# Editing a minibinder against a DUF4143 domain-containing protein

The site on this bacterial DUF4143 domain-containing protein posed a mixed chemical problem: greasy and aromatic side chains lay among charged ones, and covering one kind risked burying the other. All structures and outcomes were computed, with no assay behind them.

Target: MYPYQNKNTFCIISSIPLCVCEGQLLENFVISELEKRRKLGFIKAEQFYYYKTVAGREIDLVFEADNTLHAVEIKATRAPSSKDIANLREFVQQTGKHARGYLFHLGEEYAEADGIQIMPVHSLFRGK

Starting binder, 64 residues: SIAEEFKKIIEKYKDEDPEIFEELMKYLEENPDMSAEEYLQVFYFFALEYDSVSGAFIEFLRLI

The two are predicted to dock like this:
Amino acid sequence: MYPYQNKNTFCIISSIPLCVCEGQLLENFVISELEKRRKLGFIKAEQFYYYKTVAGREIDLVFEADNTLHAVEIKATRAPSSKDIANLREFVQQTGKHARGYLFHLGEEYAEADGIQIMPVHSLFRGK
Amino acid sequence: SIAEEFKKIIEKYKDEDPEIFEELMKYLEENPDMSAEEYLQVFYFFALEYDSVSGAFIEFLRLI
């Protein structure tokens, strides 16, 4: 598992004029917001990690807080499907009882199942 | 047009931070020939610096 560092967000910003990918911009933006919350003490985690298995399954962000592993996926879709949570479901099942998953999407729906919370990205940014 | 959509979004959110959204509008008006990708990146850059712009940036992402 590779550590996710705040400085990588700024490097990605400086390279954005070369490639505009809505999914990558959204990922960077959400991870940057979560990093701000970590620095302010609202997320009590020492490091943020990128997660990738040998089989090539990826999770955008993983961190440990309050004796729990939190796994975050960010999808640029308004209509998430079961395939969008497959990596999270596998992670939660394989990690065991102190794991939670979060899927942020561009739609409006809130849902929760199997230790995975599905929520709109805009829920992070209300009232700012 | 993309420029019209950007302006509509700015007008919707400007009361959250009138000074920053006025600066953003001025930037867009001074650079009228930008592509959709360039408009998106300007929103992104402002939203990284100013939390008040976050909702506008995300609303624009939903349009494209």

## p.Leu48Ile, p.Ile58Val and p.Arg62His

The starting binder could not be placed reliably, so Leu48 in its third helix and Ile58 and Arg62 in its fourth had no known partners. The variant showed reduced predicted binding. It also lacked a dependable pose, leaving the drop unexplained.

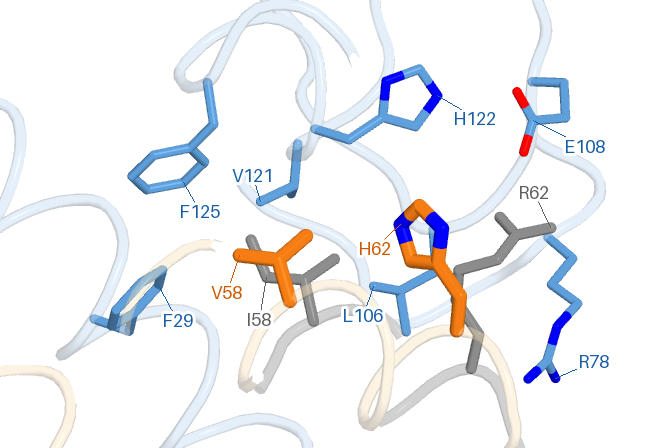
Binder edits p.Arg62His and p.Ile58Val near target Phe29, Arg78 and Phe125, with old side chains gray, new ones orange and target residues blue. Here and below, any dashes link polar atoms that lie close in one sampled model; the text follows the consensus of the predictions, so the two can differ.

## p.Phe45Met, p.Ser54Ala and p.Phe57Tyr

Binder Phe45 (third helix), Ser54 and Phe57 (fourth) likewise had no assignable contacts. When these edits were applied, predicted binding went down. The pose stayed uncertain, and no single edit could be blamed.

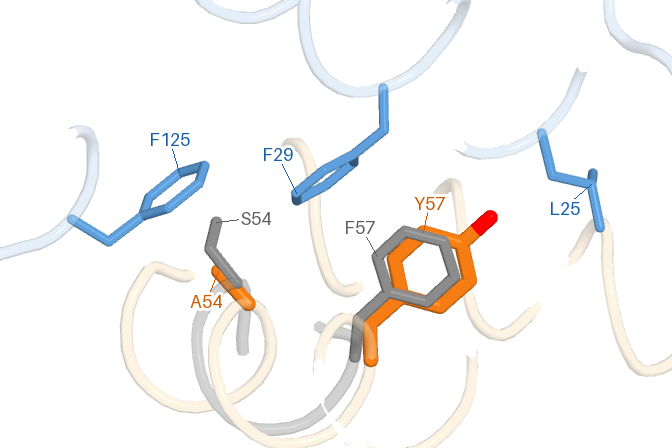
Binder edits p.Ser54Ala and p.Phe57Tyr with target Leu25, Phe29 and Phe125.

## p.Ser54Ala

This candidate changed only Ser54, still without known partners. Engineered into the starting binder, the edit tightened predicted binding and gave a new running best. Ala54 rested against target Phe29 and Phe125, where a methyl group probably fitted better than a hydroxyl needing a hydrogen bond. The previous candidate's other edits had apparently outweighed this benefit.

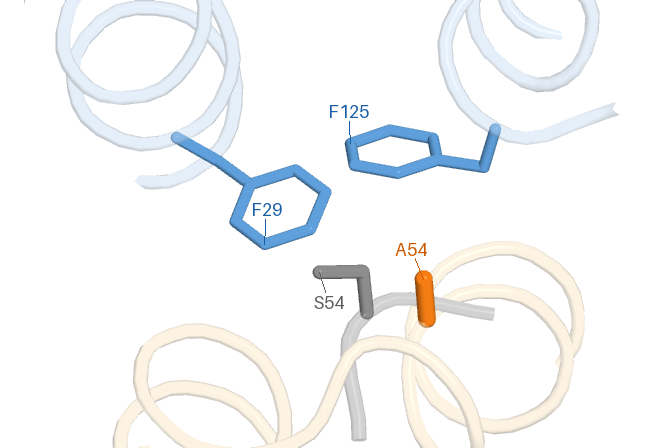
Binder edit p.Ser54Ala with target Phe29 and Phe125.

## p.Leu61Phe

Binder Leu61, in the fourth helix, lay against target Glu22, Leu26 and Leu106. Following the edit, the complex showed impaired predicted binding. No reliable pose remained, perhaps because the rigid ring overfilled the space.

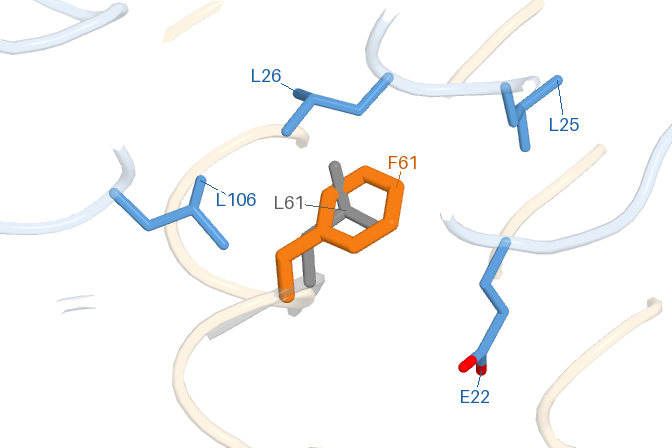
Binder edit p.Leu61Phe with target Glu22, Leu25, Leu26 and Leu106.

## p.Gln41Tyr and p.Ile58Gln

Binder Gln41 hydrogen-bonded to the backbone of target Pro17, while Ile58 nestled among target Phe29, Val121, His122 and Phe125. The variant showed greatly reduced predicted binding. Its placement became uncertain. A polar amide in that largely hydrophobic cluster was a plausible cause, though neither edit was tried alone.

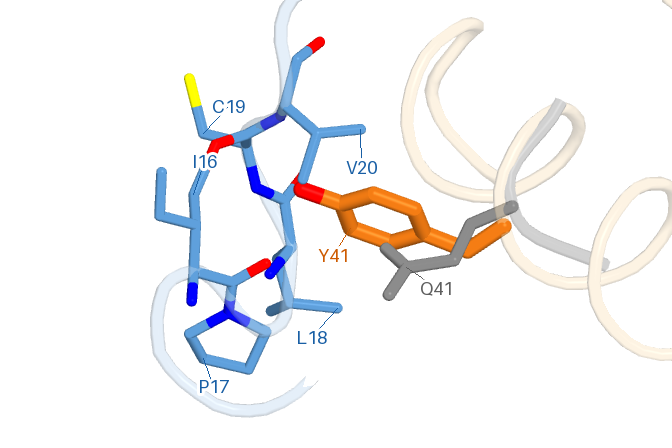
Binder edit p.Gln41Tyr, laid onto the earlier pose, with target Ile16 through Val20.

## p.Glu37Gln and p.Gly55Leu

Binder Glu37, in the third helix, grazed target Leu18; Gly55, in the fourth, had no consistent partner. With both edits applied, predicted binding went up, and both were kept. Gln37 hydrogen-bonded to the target's Val20 backbone, Leu55 covered target His122 and Phe125, and binder Arg62 gained a hydrogen bond to that histidine. Leucine offered nonpolar surface and better helix propensity than glycine, but either edit could have driven the gain.

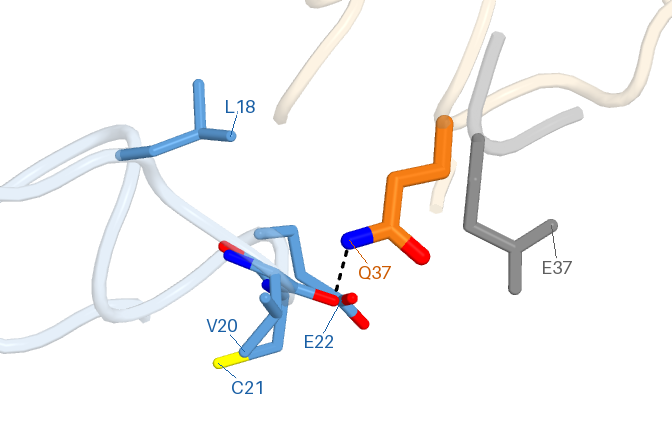
Binder edit p.Glu37Gln with target Leu18, Val20, Cys21 and Glu22.

## p.Tyr44His

Binder Tyr44, in the third helix, leaned on target Leu25, Asn28 and Phe29. Introduced into the running best, the edit loosened predicted binding. His44 kept those neighbors and added hydrogen bonds to Asn28 and the Leu25 backbone, but binder Phe57 lost touch with Leu25. The larger, less polar ring probably covered this patch better.

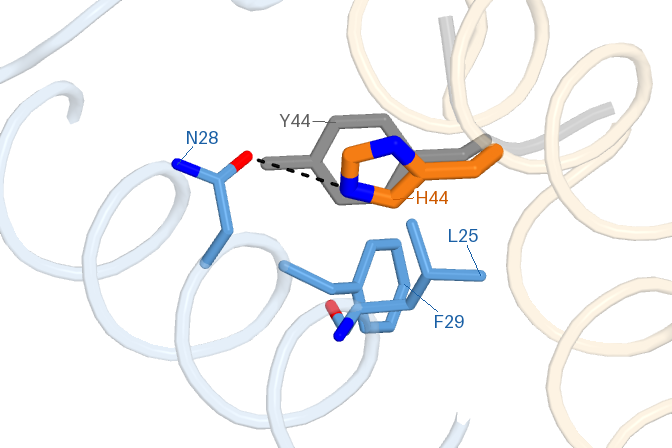
Binder edit p.Tyr44His, with the old binder laid onto the new pose, beside target Leu25, Asn28 and Phe29.

## p.Ile64Gln

The binder's terminal Ile64 rested on target Glu22. Following the edit, the complex showed improved predicted binding and became the running best. Gln64 kept that contact, perhaps suiting an acidic neighbor better. The pose also shifted: binder Tyr44 hydrogen-bonded to target Ser32 and the Asn28 backbone, Leu48 reached target Phe29, and Arg62 lost a backbone hydrogen bond with target Arg78.

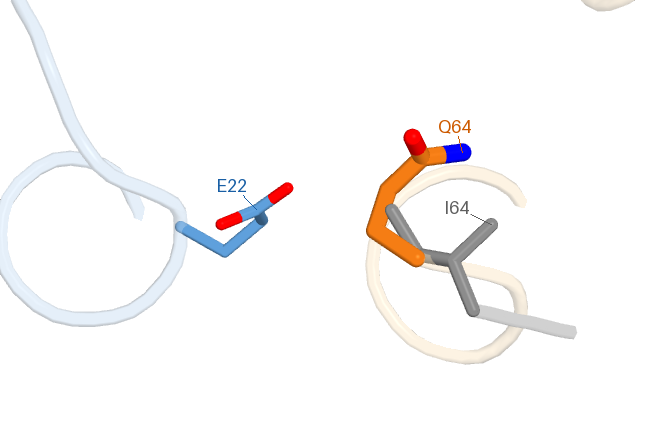
Binder edit p.Ile64Gln with target Glu22.

## p.Leu40Ala

Binder Leu40, in the third helix, pressed against target Leu25. The variant showed reduced predicted binding. Ala40 only brushed Leu25, and the pose moved, costing binder Tyr44 both new hydrogen bonds and Leu48 its contact with target Ser32. In this background, the longer side chain may have steadied the helix against the target.

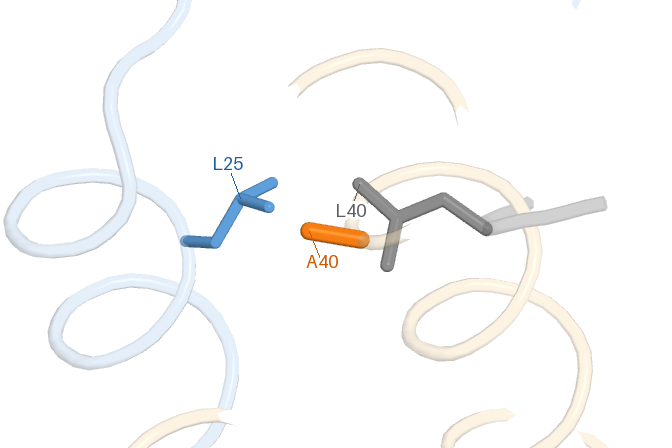
Binder edit p.Leu40Ala with target Leu25.

## p.Glu22Asp, p.Leu28Gly and p.Leu40Ala

The binder's Glu22 and Leu28, in its second helix, made no lasting target contact; Leu40 lay against target Leu25. When all three edits were applied, predicted binding went up, and all were carried forward.

Asp22 and Gly28 remained off the interface, and Ala40 hardly reached Leu25. In a shifted pose, binder Asp51 formed a salt bridge with target Lys36, Ala54 met target Phe29 and Leu61 met target Glu22. Binder Tyr44 again lost its two hydrogen bonds, and Leu48 left Phe29. Since p.Leu40Ala alone had hurt, one or both second-helix edits presumably helped indirectly, perhaps by reseating the helices.

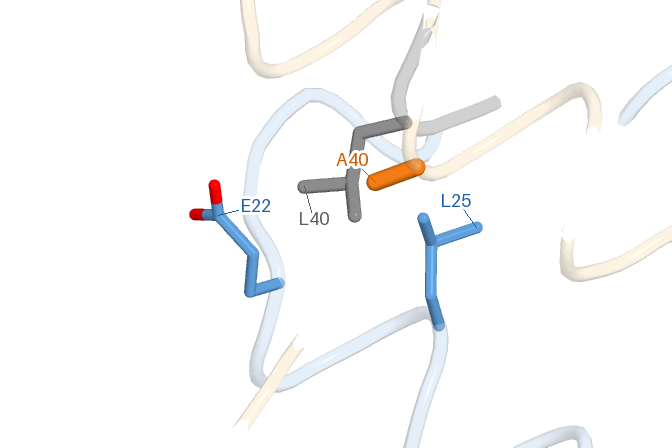
Binder edit p.Leu40Ala, with the old binder laid onto the new pose, beside target Glu22 and Leu25.

## p.Gln37Tyr, p.Phe57Tyr and p.Arg62Ile

Binder Gln37 skimmed target Cys19, Val20 and Cys21, and Phe57 covered target Leu25 and Phe29. Binder Arg62 lay along target Arg78 and hydrogen-bonded to the Leu106 backbone. Engineered into the running best, these edits sharply loosened predicted binding.

The pose moved. Tyr37 contacted target Cys21 and Leu25, while Tyr57 kept only Phe29. Ile62 touched Arg78 and Leu106, but its side chain could not hydrogen-bond. Binder Tyr44 also left Leu25, and Asp51 lost its salt bridge. These losses probably outweighed the new packing, with no one edit singled out.

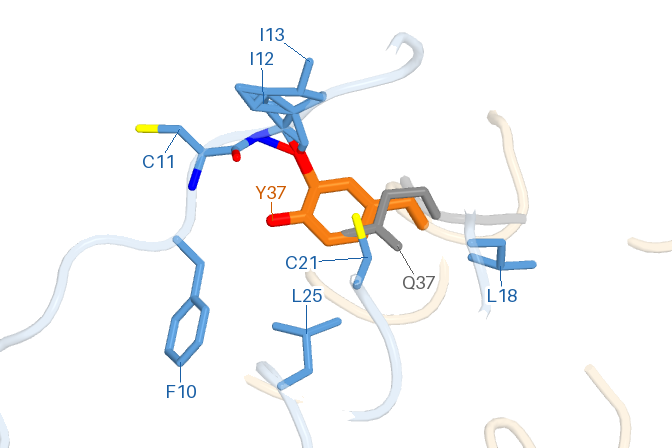
Binder edit p.Gln37Tyr, with the old binder laid onto the new pose, near target Leu18, Cys21 and Leu25.

## p.Asp33Asn, p.Met34Ala and p.Phe45Glu

Binder loop residues Asp33 and Met34, like third-helix Phe45, had no regular target partners. Following the edits, the complex showed essentially unchanged predicted binding, and they were not kept. The replacements also stayed off the interface. Binder Asp51 lost its bridge to target Lys36, suggesting that this pair was dispensable.

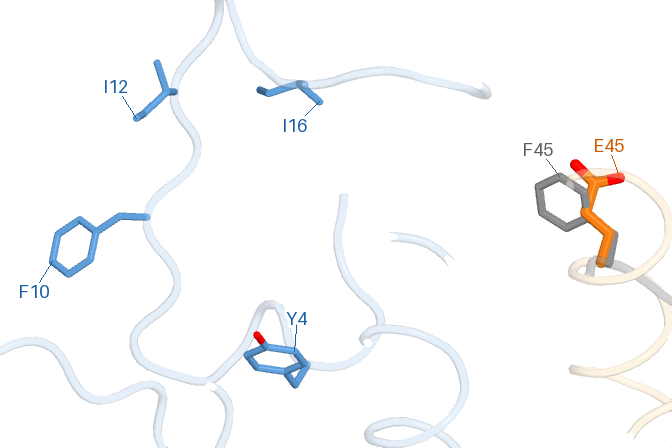
Binder edit p.Phe45Glu with target Tyr4, Phe10, Ile12 and Ile16.

## p.Glu16Lys

Binder Glu16, in the first helix, had no persistent target contact. The variant showed about the same predicted binding and was not adopted. Lys16 touched the target's terminal Lys128 and hydrogen-bonded to its backbone, and binder Asp51 formed a salt bridge with it. Contacts at a potentially mobile chain end may have been worth little.

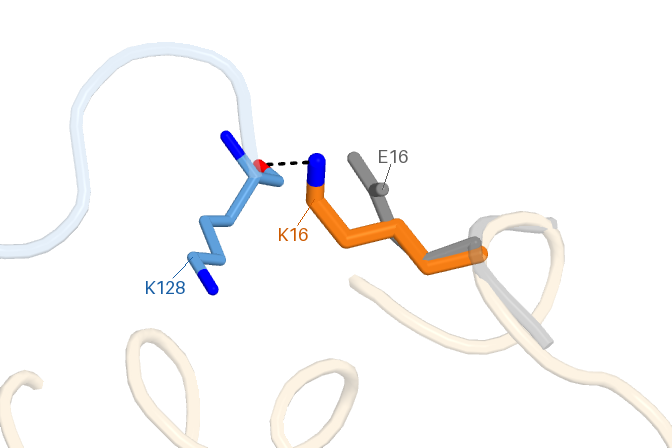
Binder edit p.Glu16Lys with target Lys128.

## p.Asp51Glu and p.Ala56Leu

In the binder's fourth helix, Asp51 paired with target Lys36 while lying near the like-charged target Glu33; Ala56 had no stable partner. With both edits applied, predicted binding went down. Glu51 lay against target Phe125 instead, and Leu56 found no partner. Trading a salt bridge for a carboxylate beside a ring may have hurt, but the edits were confounded.

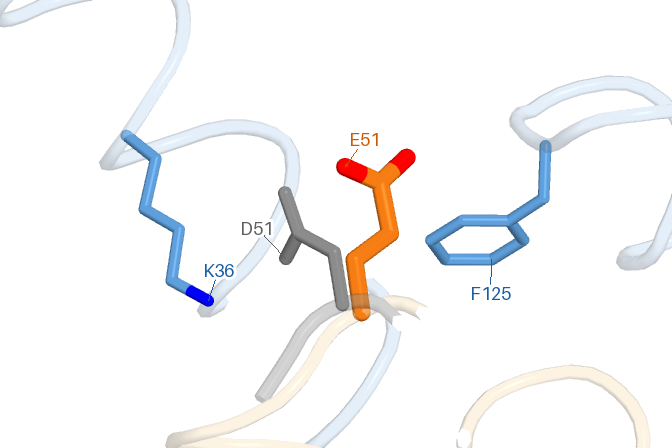
Binder edit p.Asp51Glu with target Lys36 and Phe125.

## p.Gln37Leu and p.Leu48Trp

Binder Gln37 lightly touched target Cys19 through Cys21, and the Leu48 backbone hydrogen-bonded to target Lys36. Introduced into the running best, the edits greatly loosened predicted binding. Leu37 contacted target Val20, Cys21, Glu22 and Leu25, while Trp48 kept the backbone bond and lay against Lys36. The pose shifted, breaking binder Asp51's salt bridge while others formed. Added bulk may have displaced the helices, though the contacts did not explain so large a drop.

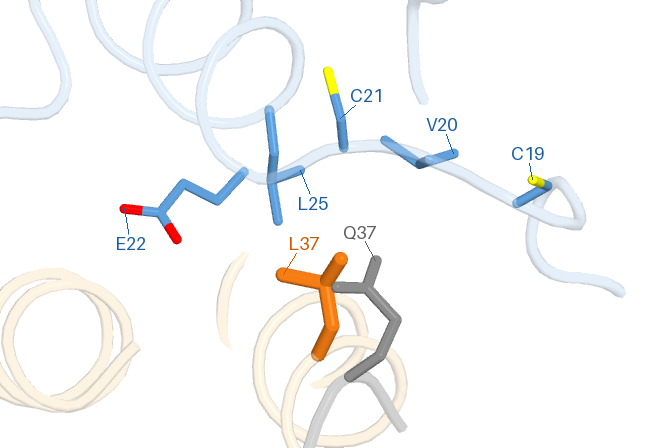
Binder edit p.Gln37Leu with target Cys19 through Glu22 and Leu25.

## p.Ala56Leu

This candidate changed only Ala56, which did not engage the target. Following the edit, the complex showed impaired predicted binding. Leu56 made no contact either, yet binder Leu55 left target Phe125, Ile58 left target Phe29, and the Asp51 bridge broke, although Arg62 gained one with target Glu108. The larger side chain probably disturbed the fourth helix's seating, and could have accounted for the earlier drop alongside p.Asp51Glu.

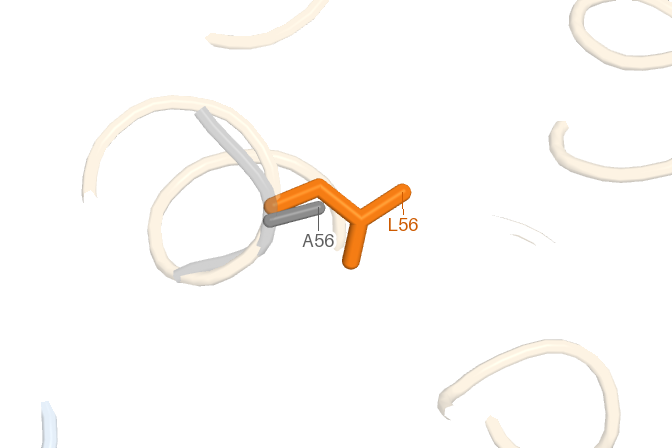
Binder edit p.Ala56Leu, with no target residue close enough to be drawn.

## The resulting design

The best design overall carried p.Glu22Asp, p.Leu28Gly, p.Glu37Gln, p.Leu40Ala, p.Ser54Ala, p.Gly55Leu and p.Ile64Gln. It had a confidently modelled interface and far better predicted binding than the start.

Final binder: SIAEEFKKIIEKYKDEDPEIFDELMKYGEENPDMSAQEYAQVFYFFALEYDSVALAFIEFLRLQ

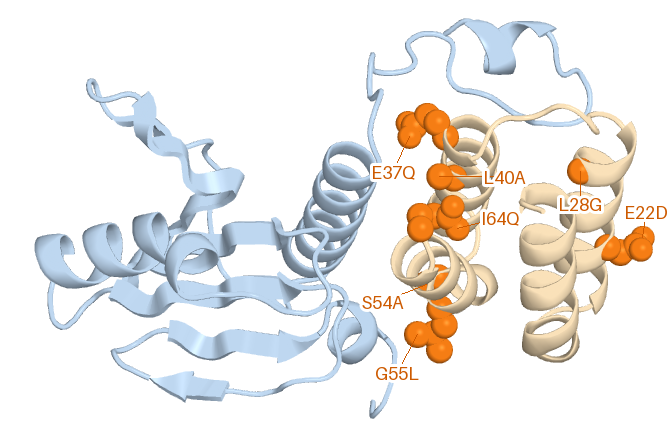
The final complex, with the target pale blue, the binder pale orange and side chains differing from the start as orange spheres.

## What this target wanted from a binder

The predictions favored closely fitted nonpolar side chains on the binder's third and fourth helices. Small Ala54 sat against target Phe29 and Phe125, while aliphatic Leu55 and Ile58 covered target His122 and Phe125. Aromatic Tyr44 and Phe57 covered target Leu25 and Phe29, aided by binder Gln41 and Ala47, and Leu61 fitted against target Leu26 and Leu106.

At the rim, the favored design was polar: binder Asp51 and the Leu48 backbone engaged target Lys36, Arg62 bonded to the target's Leu106 backbone, and glutamine was preferred to isoleucine at position 64.

The predictions disfavored serine at binder position 54, histidine at 44, leucine at 56 and phenylalanine at 61. Glutamine at 58, tyrosine at 57, tryptophan at 48, isoleucine at 62 and leucine or tyrosine at 37 were suspect, but only from combined edits. Extra contacts alone did not ensure better predicted binding.